Scientist: The target is 3-hydroxymyristoyl/3-hydroxydecanoyl-(acyl carrier protein) dehydratase from Desulfobacter.

Target sequence: MTPSVEMADRSGPGYEVSKISMTEASIITARTIFAPESPWFDGHFPDNPIVPGIAQMSMIFDLMQRTMGPGVKLEGFKRVRFKQLIRPNTPISVLIKPAKKTPNRFEYQLTADQKVVCTGFIDIRIGQTVRPPEQGNRM

Starting nanobody, numbered sequentially rather than by an antibody scheme: QVQLQESGGGLVQAGGSLRLSCAASGNTSSIYAMGWYRQAPGKEREFVAAIAGGVLTDYADSVKGRFTISRDNAKNTVYLQMNSLKPEDTAVYYCASNLGDYWGQGTQVTVSS

The two are predicted to dock like this:
């Protein structure tokens, strides 16, 4: 049972995402998986493929864009802890929720094989660029 | 198609408060963010505040701490609570969806000294 990109090319994000949901309280859950063919394993490491920490962080930001809109901006990550290595074809459960008392900060955790493998915080913003209306119409 | 309708503008003395409302109708399922923008005479339209996902908010520095954006999930309506108003806040305030995909017609806010 392998989740796959159809005849995958290397133009995608390098992982599959499924079951994305967000509650009214902005709690986000998703399932993700890195296939062995993912370009994230190029050079990381020879004969010992491990999901890079940067790939995990990139995936968290991607999920924020998918749920909050493509225009959101990354402000940074904080307190990122990589607790376990993640191998190809390992299903990952993602949980992201608003941090208490800090606006626009979300805490996240990744779980694989029933163990927490990564935790951290991501700070984002909506972005402030404006495009004025065109003659009062928009298609 | 999305239609946006603002209300709540008016004349207020400096230090006062106003609450703007923007109701969205039409294809509201396409809306991931709603926001407020303003344009004073002789100036370009500028960002004021936005909300996405019900909890993610952003504010222009000039209004932070004085203005609060909020959303009523059930009514597809966004609000801008404007406190401690200053004459510099005088402008036409516009509601927009998705950072400018659709715009309302604007509501005048005038803050007198």
């Amino acid at each position: 049972m392998t989740p796959s990109v159809e005849m995958a090319d290397r133009s995608g994000p390098g992982y599959e995402v499924s079951k994305i949901s967000m509650t009214e309280a902005s709690i986000i859950t998703a399932r993700t998986i890195f296939a062995p063919e993912s370009p994230w394993f190029d050079g990381h490491f020879p004969d010992n493929p491990i999901v890079p920490g940067i790939a995990q962080m990139s995936m968290i930001f991607d999920l924020m864009q998918r749920t909050m809109g493509p225009g959101v901006k990354l402000e940074g990550f904080k307190r990122v802890r990589f607790k376990q290595l993640i191998r190809p074809n390992t299903p990952i459960s993602v949980l992201i929720k608003p941090a208490k008392k800090t606006p626009n900060r979300f805490e996240y955790q990744l779980t694989a094989d029933q163990k927490v493998v990564c935790t951290g915080f991501i700070d984002i913003r909506i972005g402030q660029t404006v495009r004025p209306p065109e003659q009062g119409n928009r298609m | 198609q999305v239609q946006l309708q603002e209300s709540g503008g008016g004349l207020v003395q400096a230090g006062g408060s106003l609450r703007l409302s923007c109701a969205a109708s039409g294809n509201t399922s396409s809306i991931y963010a709603m926001g407020w923008y303003r344009q004073a005479p002789g100036k370009e339209r500028e960002f004021v505040a936005a909300i996405a996902g019900g909890v993610l908010t952003d504010y222009a520095d000039s209004v932070k701490g004085r203005f609060t954006i909020s959303r009523d999930n059930a009514k597809n309506t966004v609000y801008l609570q404007m406190n401690s108003l200053k004459p510099e806040d005088t402008a036409v305030y516009y509601c927009a969806s998705n950072l400018g995909d659709y715009w309302g017609q604007g509501t005048q806010v005038t803050v007198s000294s």

Colleague: Every structure and outcome here comes from a computer prediction, with nothing measured in an assay.

Scientist: What happens in the first trial, with Y32Q in the binder's CDR1?

Colleague: Computed binding is about the same, so the starting sequence remains the working design. The binder's Tyr32 lies against target Met68, Gly69 and Pro70, where a helix gives way to a loop. Glutamine keeps Met68 and Gly69 but loses Pro70. Elsewhere, binder Leu99 picks up target Gly127, and binder Asp58 stops packing against target Ile126. The aromatic ring appears dispensable.

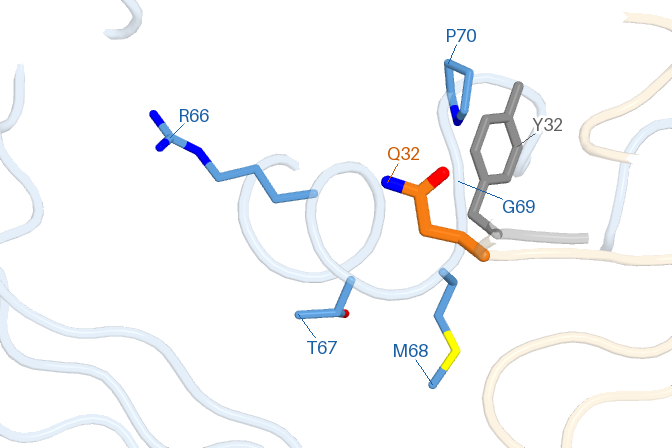
Y32Q beside target Met68, Gly69 and Pro70, with the old side chain in gray, the new one in orange and target residues in blue. In every panel, a dashed line is a polar contact in that particular model; the text follows the consensus of the predictions, so the two can differ.

Scientist: What about G54S, in CDR2?

Colleague: That is a predicted gain, and it enters the working design. Gly54 has no lasting contact with the target. Serine hydrogen-bonds to the backbone of target Glu24, and to target Ser26 through both its side chain and its backbone, while binder Gly53 gives up its own backbone bond to Ser26. A small hydroxyl group seems well suited to this polar edge of the site.

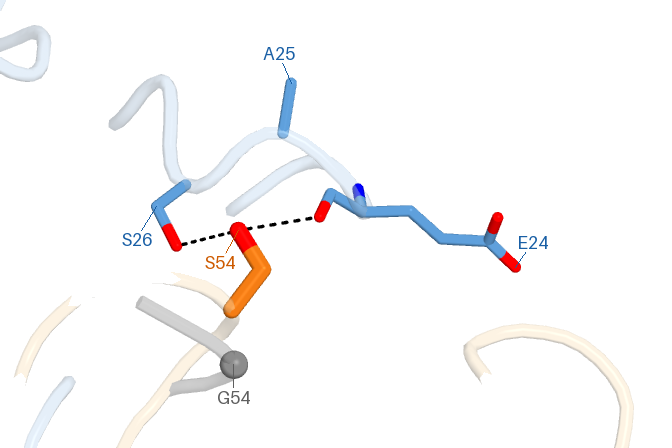
G54S with target Glu24, Ala25 and Ser26.

Scientist: How does Y32K fare?

Colleague: The modelled interface is about as good as before, and Tyr32 stays. Like glutamine, lysine touches target Met68 and Gly69 and lets go of Pro70. Binder Leu99 also trades target Ile126 for Gly127. The carbon stems of these long side chains may stand in for much of the ring's packing, and a positive charge brings no evident benefit.

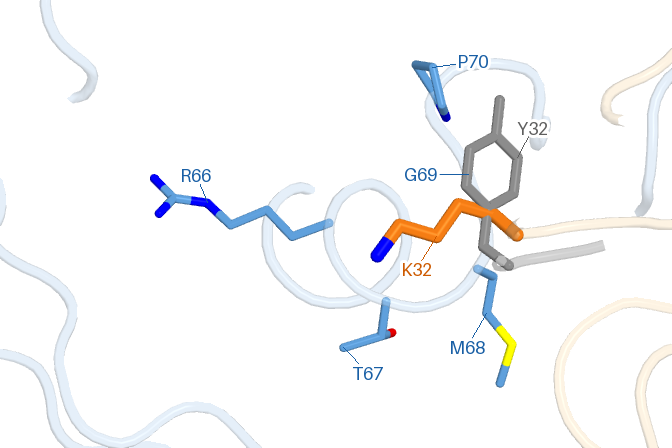
Y32K near the target stretch from Arg66 to Pro70.

Scientist: And L99W, in CDR3?

Colleague: Computed binding goes down sharply, so the edit is dropped. Binder Leu99 rests against target Ile126, whereas with tryptophan the nanobody cannot be placed reliably on the target. The large, rigid indole may not fit the space leucine occupies, though there are no trustworthy new contacts to confirm that.

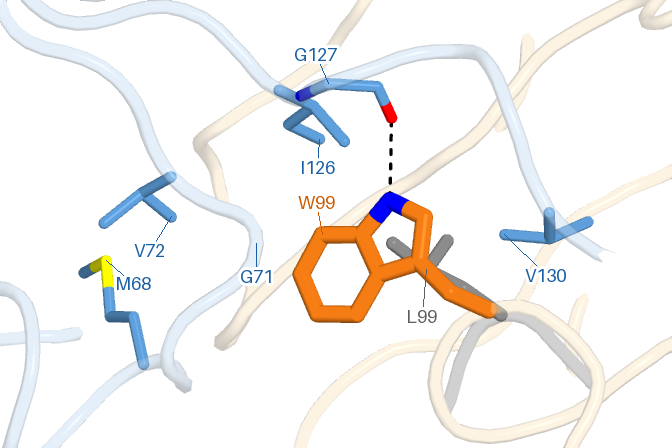
L99W among target Met68, Val72, Ile126, Gly127 and Val130.

Scientist: What does L56H do in CDR2?

Colleague: It makes a far poorer predicted binder, and the working design keeps Leu56. That leucine nestles among target Met68, Asn104, Ile124 and Ile126, a largely hydrophobic patch. Histidine leaves the binding arrangement uncertain. I infer that a flat, polar ring is a poor substitute for an aliphatic side chain in these surroundings.

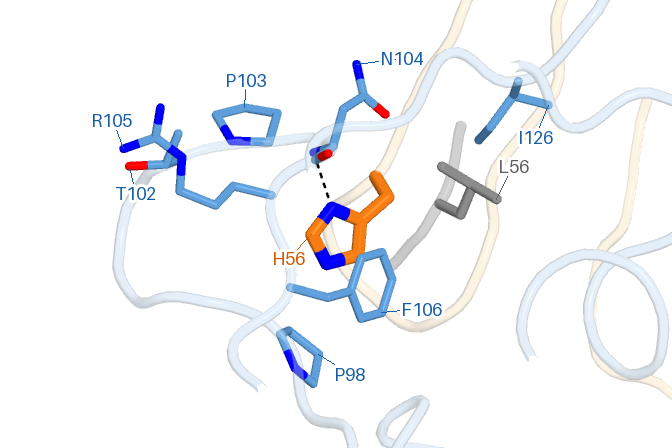
L56H with target Pro98, Asn104, Phe106 and Ile126.

Scientist: Next door, what comes of V55R?

Colleague: A large predicted loss, so Val55 stays. The binder's valine sits against target Pro98 and Phe106, both nonpolar strand residues. With arginine, no convincing complex emerges. Its length and charge are both plausible liabilities on that surface, and this trial cannot separate them.

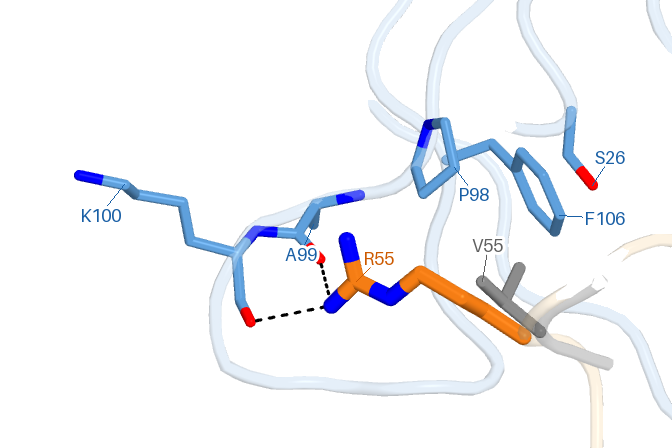
V55R beside target Ser26, Pro98, Lys100 and Phe106.

Scientist: And V55S at the same position?

Colleague: It underperforms in silico, though less severely than arginine, and is not kept. Where valine packs against target Pro98 and Phe106, serine only grazes them, along with Ser26 and Asn104. Binder Tyr37 gains a hydrogen bond to the backbone of target Thr129, and binder Ser54 meets target Ala25, but these apparently fail to make up for the lost nonpolar packing.

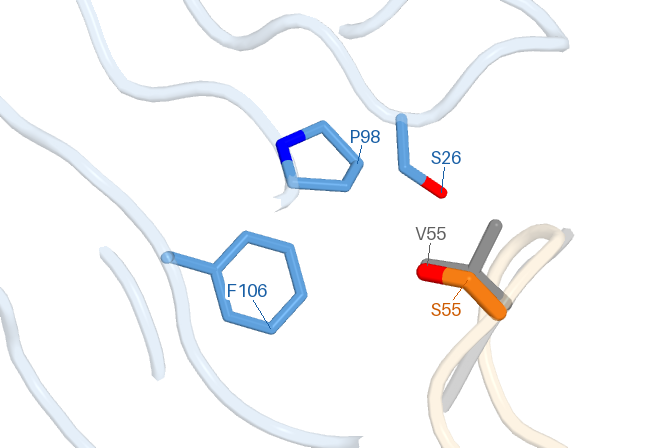
V55S with target Ser26, Pro98 and Phe106.

Scientist: Back in CDR3, how does L99Q turn out?

Colleague: The modelled interface improves, and Gln99 joins Ser54 in the working design. Leucine simply leans on target Ile126. Glutamine hydrogen-bonds to the backbone of target Ile126 and Gly127, and its own backbone pairs with that of target Arg131. Binder Trp103 also recovers a bond to the Arg131 backbone seen in the starting design. This target loop offers main-chain polar groups, which a slender amide can probably satisfy better than leucine or bulky tryptophan.

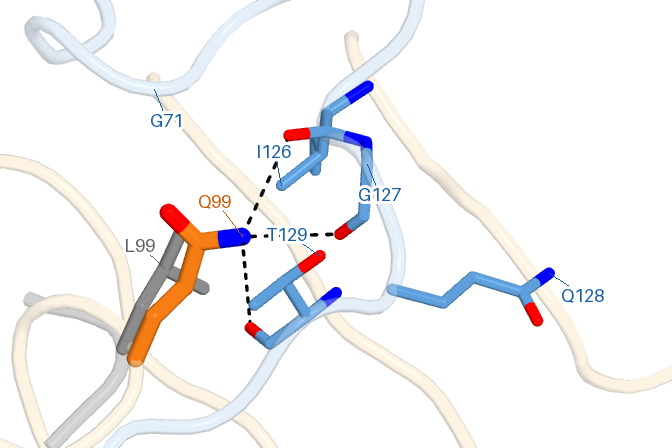
L99Q alongside target Gly71 and the loop from Ile126 to Thr129.

Scientist: What is the result of V55D?

Colleague: Computed binding falls steeply, and valine is retained. Its packing against target Pro98 and Phe106 gives way to a complex too uncertain to interpret. Burying a carboxylate against nonpolar groups is generally costly. Together with arginine and serine, this suggests that binder position 55 needs hydrophobic character and tolerates charge of either sign especially badly.

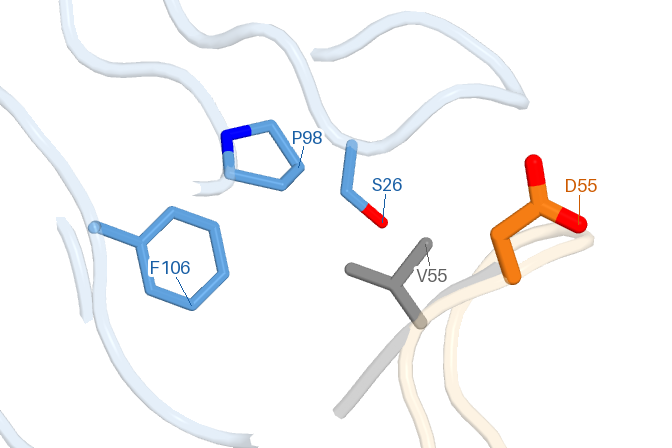
V55D near target Ser26, Pro98 and Phe106.

Scientist: How about A33P, in CDR1?

Colleague: The modelled interface deteriorates badly, so the edit is set aside. Binder Ala33 only brushes target Met68. Proline packs against Met68 and Gly69, and binder Gln99 adds a bond to the backbone of target Gly71. However, binder Tyr32 loses its hold on target Met68, Gly69 and Pro70. Proline restricts the backbone and removes an amide hydrogen, so it may distort CDR1 at its neighbour's expense.

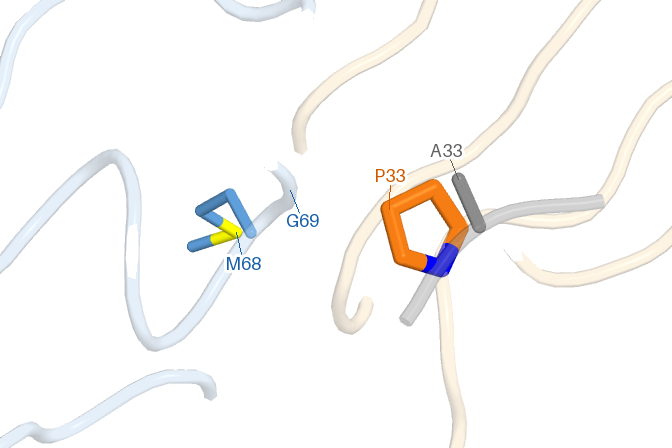
A33P with target Met68 and Gly69.

Scientist: What follows from D58Y, in CDR2?

Colleague: It underperforms heavily in silico, and Asp58 remains. In the working design, this aspartate both hydrogen-bonds to target Gln128 and rests against it. The tyrosine variant has no dependable docking arrangement. A short carboxylate probably fits beside this target loop in a way that a large aromatic ring cannot reproduce.

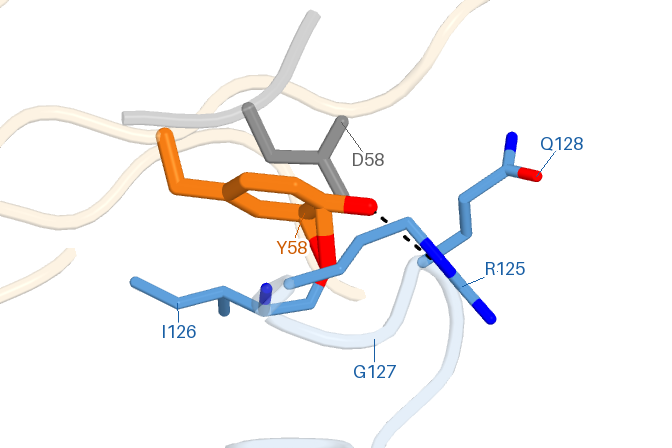
D58Y beside target Arg125, Ile126, Gly127 and Gln128.

Scientist: And A33I, back in CDR1?

Colleague: This is a better predicted binder, so Ile33 is carried forward with Ser54 and Gln99. In place of alanine's faint contact with target Met68, isoleucine packs against target Ile126, and binder Tyr32 gains contact with target Thr67. The larger aliphatic group seems to fill spare room beside the hydrophobic patch without displacing its neighbour.

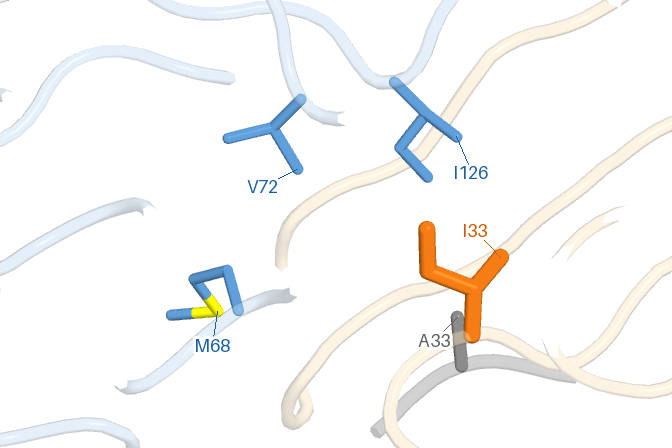
A33I among target Met68, Val72 and Ile126.

Scientist: What does N98I do in CDR3?

Colleague: It brings a large predicted loss and is discarded. Binder Asn98 uses its backbone to hydrogen-bond to target Arg131, and with isoleucine the nanobody has no well-defined placement. Isoleucine has the same backbone groups, so that contact alone doesn't explain the result. Asparagine may help CDR3 hold its shape.

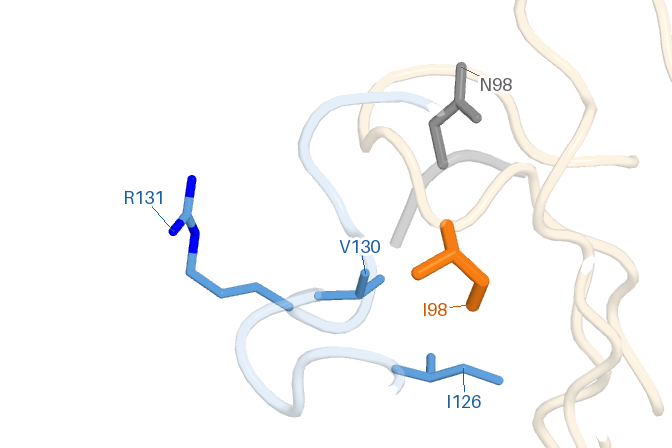
N98I with target Ile126, Val130 and Arg131.

Scientist: How does I51V, in CDR2, compare?

Colleague: Computed binding is essentially unchanged, and the working design keeps Ile51. Isoleucine and valine each make only glancing contact with target Ile126. Both are branched and hydrophobic, so trimming a carbon here probably alters little that the target encounters.

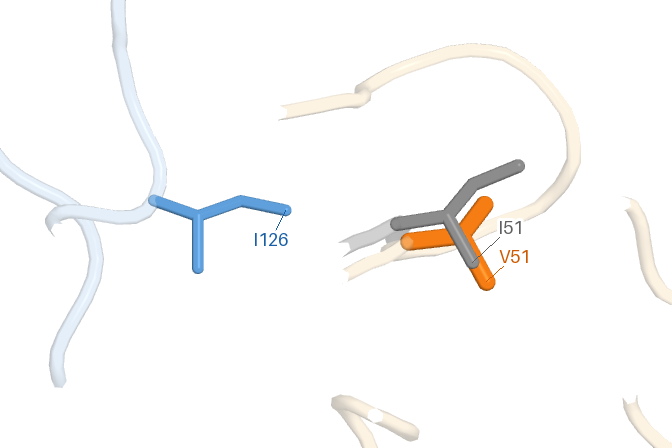
I51V near target Ile126.

Scientist: What happens with N98T?

Colleague: The variant is a much poorer predicted binder, so Asn98 stays. Threonine loses the backbone bond to target Arg131 and finds no stable replacement, and the nanobody shifts on the target. Binder Tyr32 leaves target Thr67 and Gly69 to pack against Met22 and hydrogen-bond to Ser26. Binder Tyr37 bonds to the backbone of target Gly127, while binder Ala52 loses target Met68. Such scattered changes suggest that position 98 helps set the binding geometry, and that being small and polar is not enough.

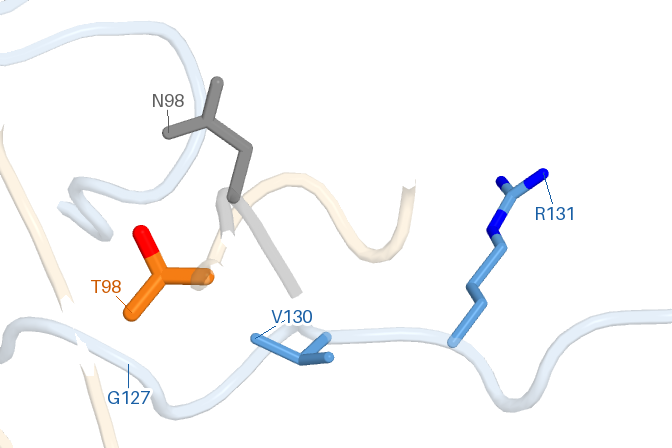
N98T beside target Gly127, Val130 and Arg131.

Scientist: And I33Y?

Colleague: The modelled interface deteriorates markedly, and Ile33 is retained. Tyrosine still packs against target Ile126, as isoleucine does, while binder Tyr32 loses target Thr67. That modest difference hardly accounts for so large a drop. The ring may be too bulky for a space that accommodates isoleucine.

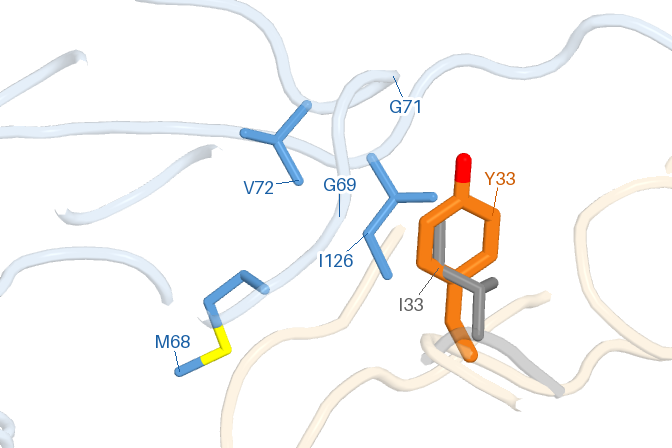
I33Y among target Met68, Gly69, Gly71, Val72 and Ile126.

Scientist: What about N98Y?

Colleague: Computed binding goes down a long way, leaving the working design as it is. Asparagine's backbone bonds to target Arg131, whereas tyrosine yields no reliable complex to inspect. Aliphatic, small polar and aromatic replacements all do badly, which fits a structural role for binder Asn98 without proving one.

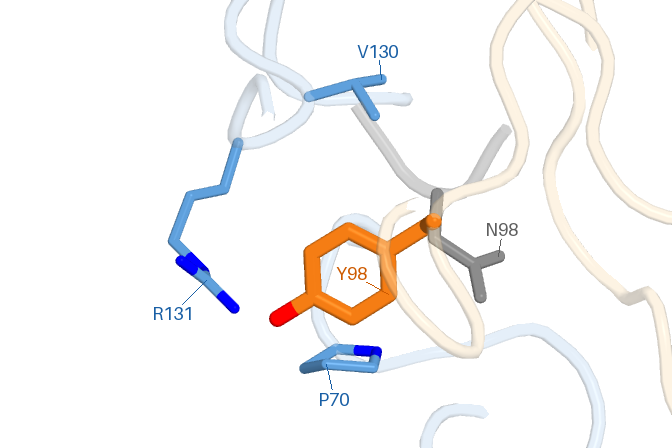
N98Y with target Pro70, Val130 and Arg131.

Scientist: Which design comes out best overall?

Colleague: The one carrying A33I, G54S and L99Q. It far outperforms the starting nanobody in silico, although confidence in its modelled interface is only moderate.

Final sequence: QVQLQESGGGLVQAGGSLRLSCAASGNTSSIYIMGWYRQAPGKEREFVAAIAGSVLTDYADSVKGRFTISRDNAKNTVYLQMNSLKPEDTAVYYCASNQGDYWGQGTQVTVSS

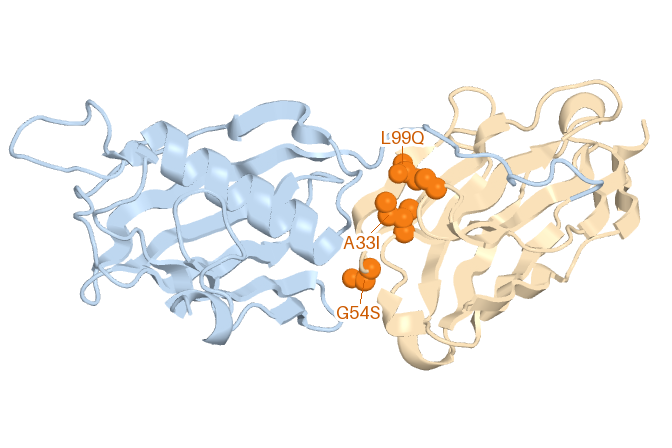
The whole final complex, with the target in pale blue, the binder in pale orange and the side chains changed by A33I, G54S and L99Q as orange spheres.

Scientist: So what does this target want from a binder?

Colleague: The predictions favor a closely fitted hydrophobic centre with hydrogen bonds around it. Target Met68 and Ile126 form that centre, covered by binder Ile33, Ala50, Ala52 and Leu56, while binder Val55 covers target Pro98 and Phe106. Medium-sized aliphatic side chains do best among those tried at positions 33, 55 and 56.

Around the centre, they favor compact or slender polar groups that reach the target's backbone: binder Ser54 at target Glu24 and Ser26, and binder Asp58 and Gln99 along the target loop from Ile126 to Arg131. Binder Asn98 is best preserved, even though its contact runs through the backbone. Binder Asp101 forms a salt bridge with target Arg131, and the framework's Tyr37, Arg45, Phe47 and Trp103 line the target from Gln128 to Pro133, though no trial tests their preferences.

Binder position 32 accepts glutamine or lysine, and position 51 accepts valine, with no predicted gain. The predictions argue against polar or charged residues at 55, histidine at 56, proline at 33, and large aromatic rings at 33, 58, 98 or 99.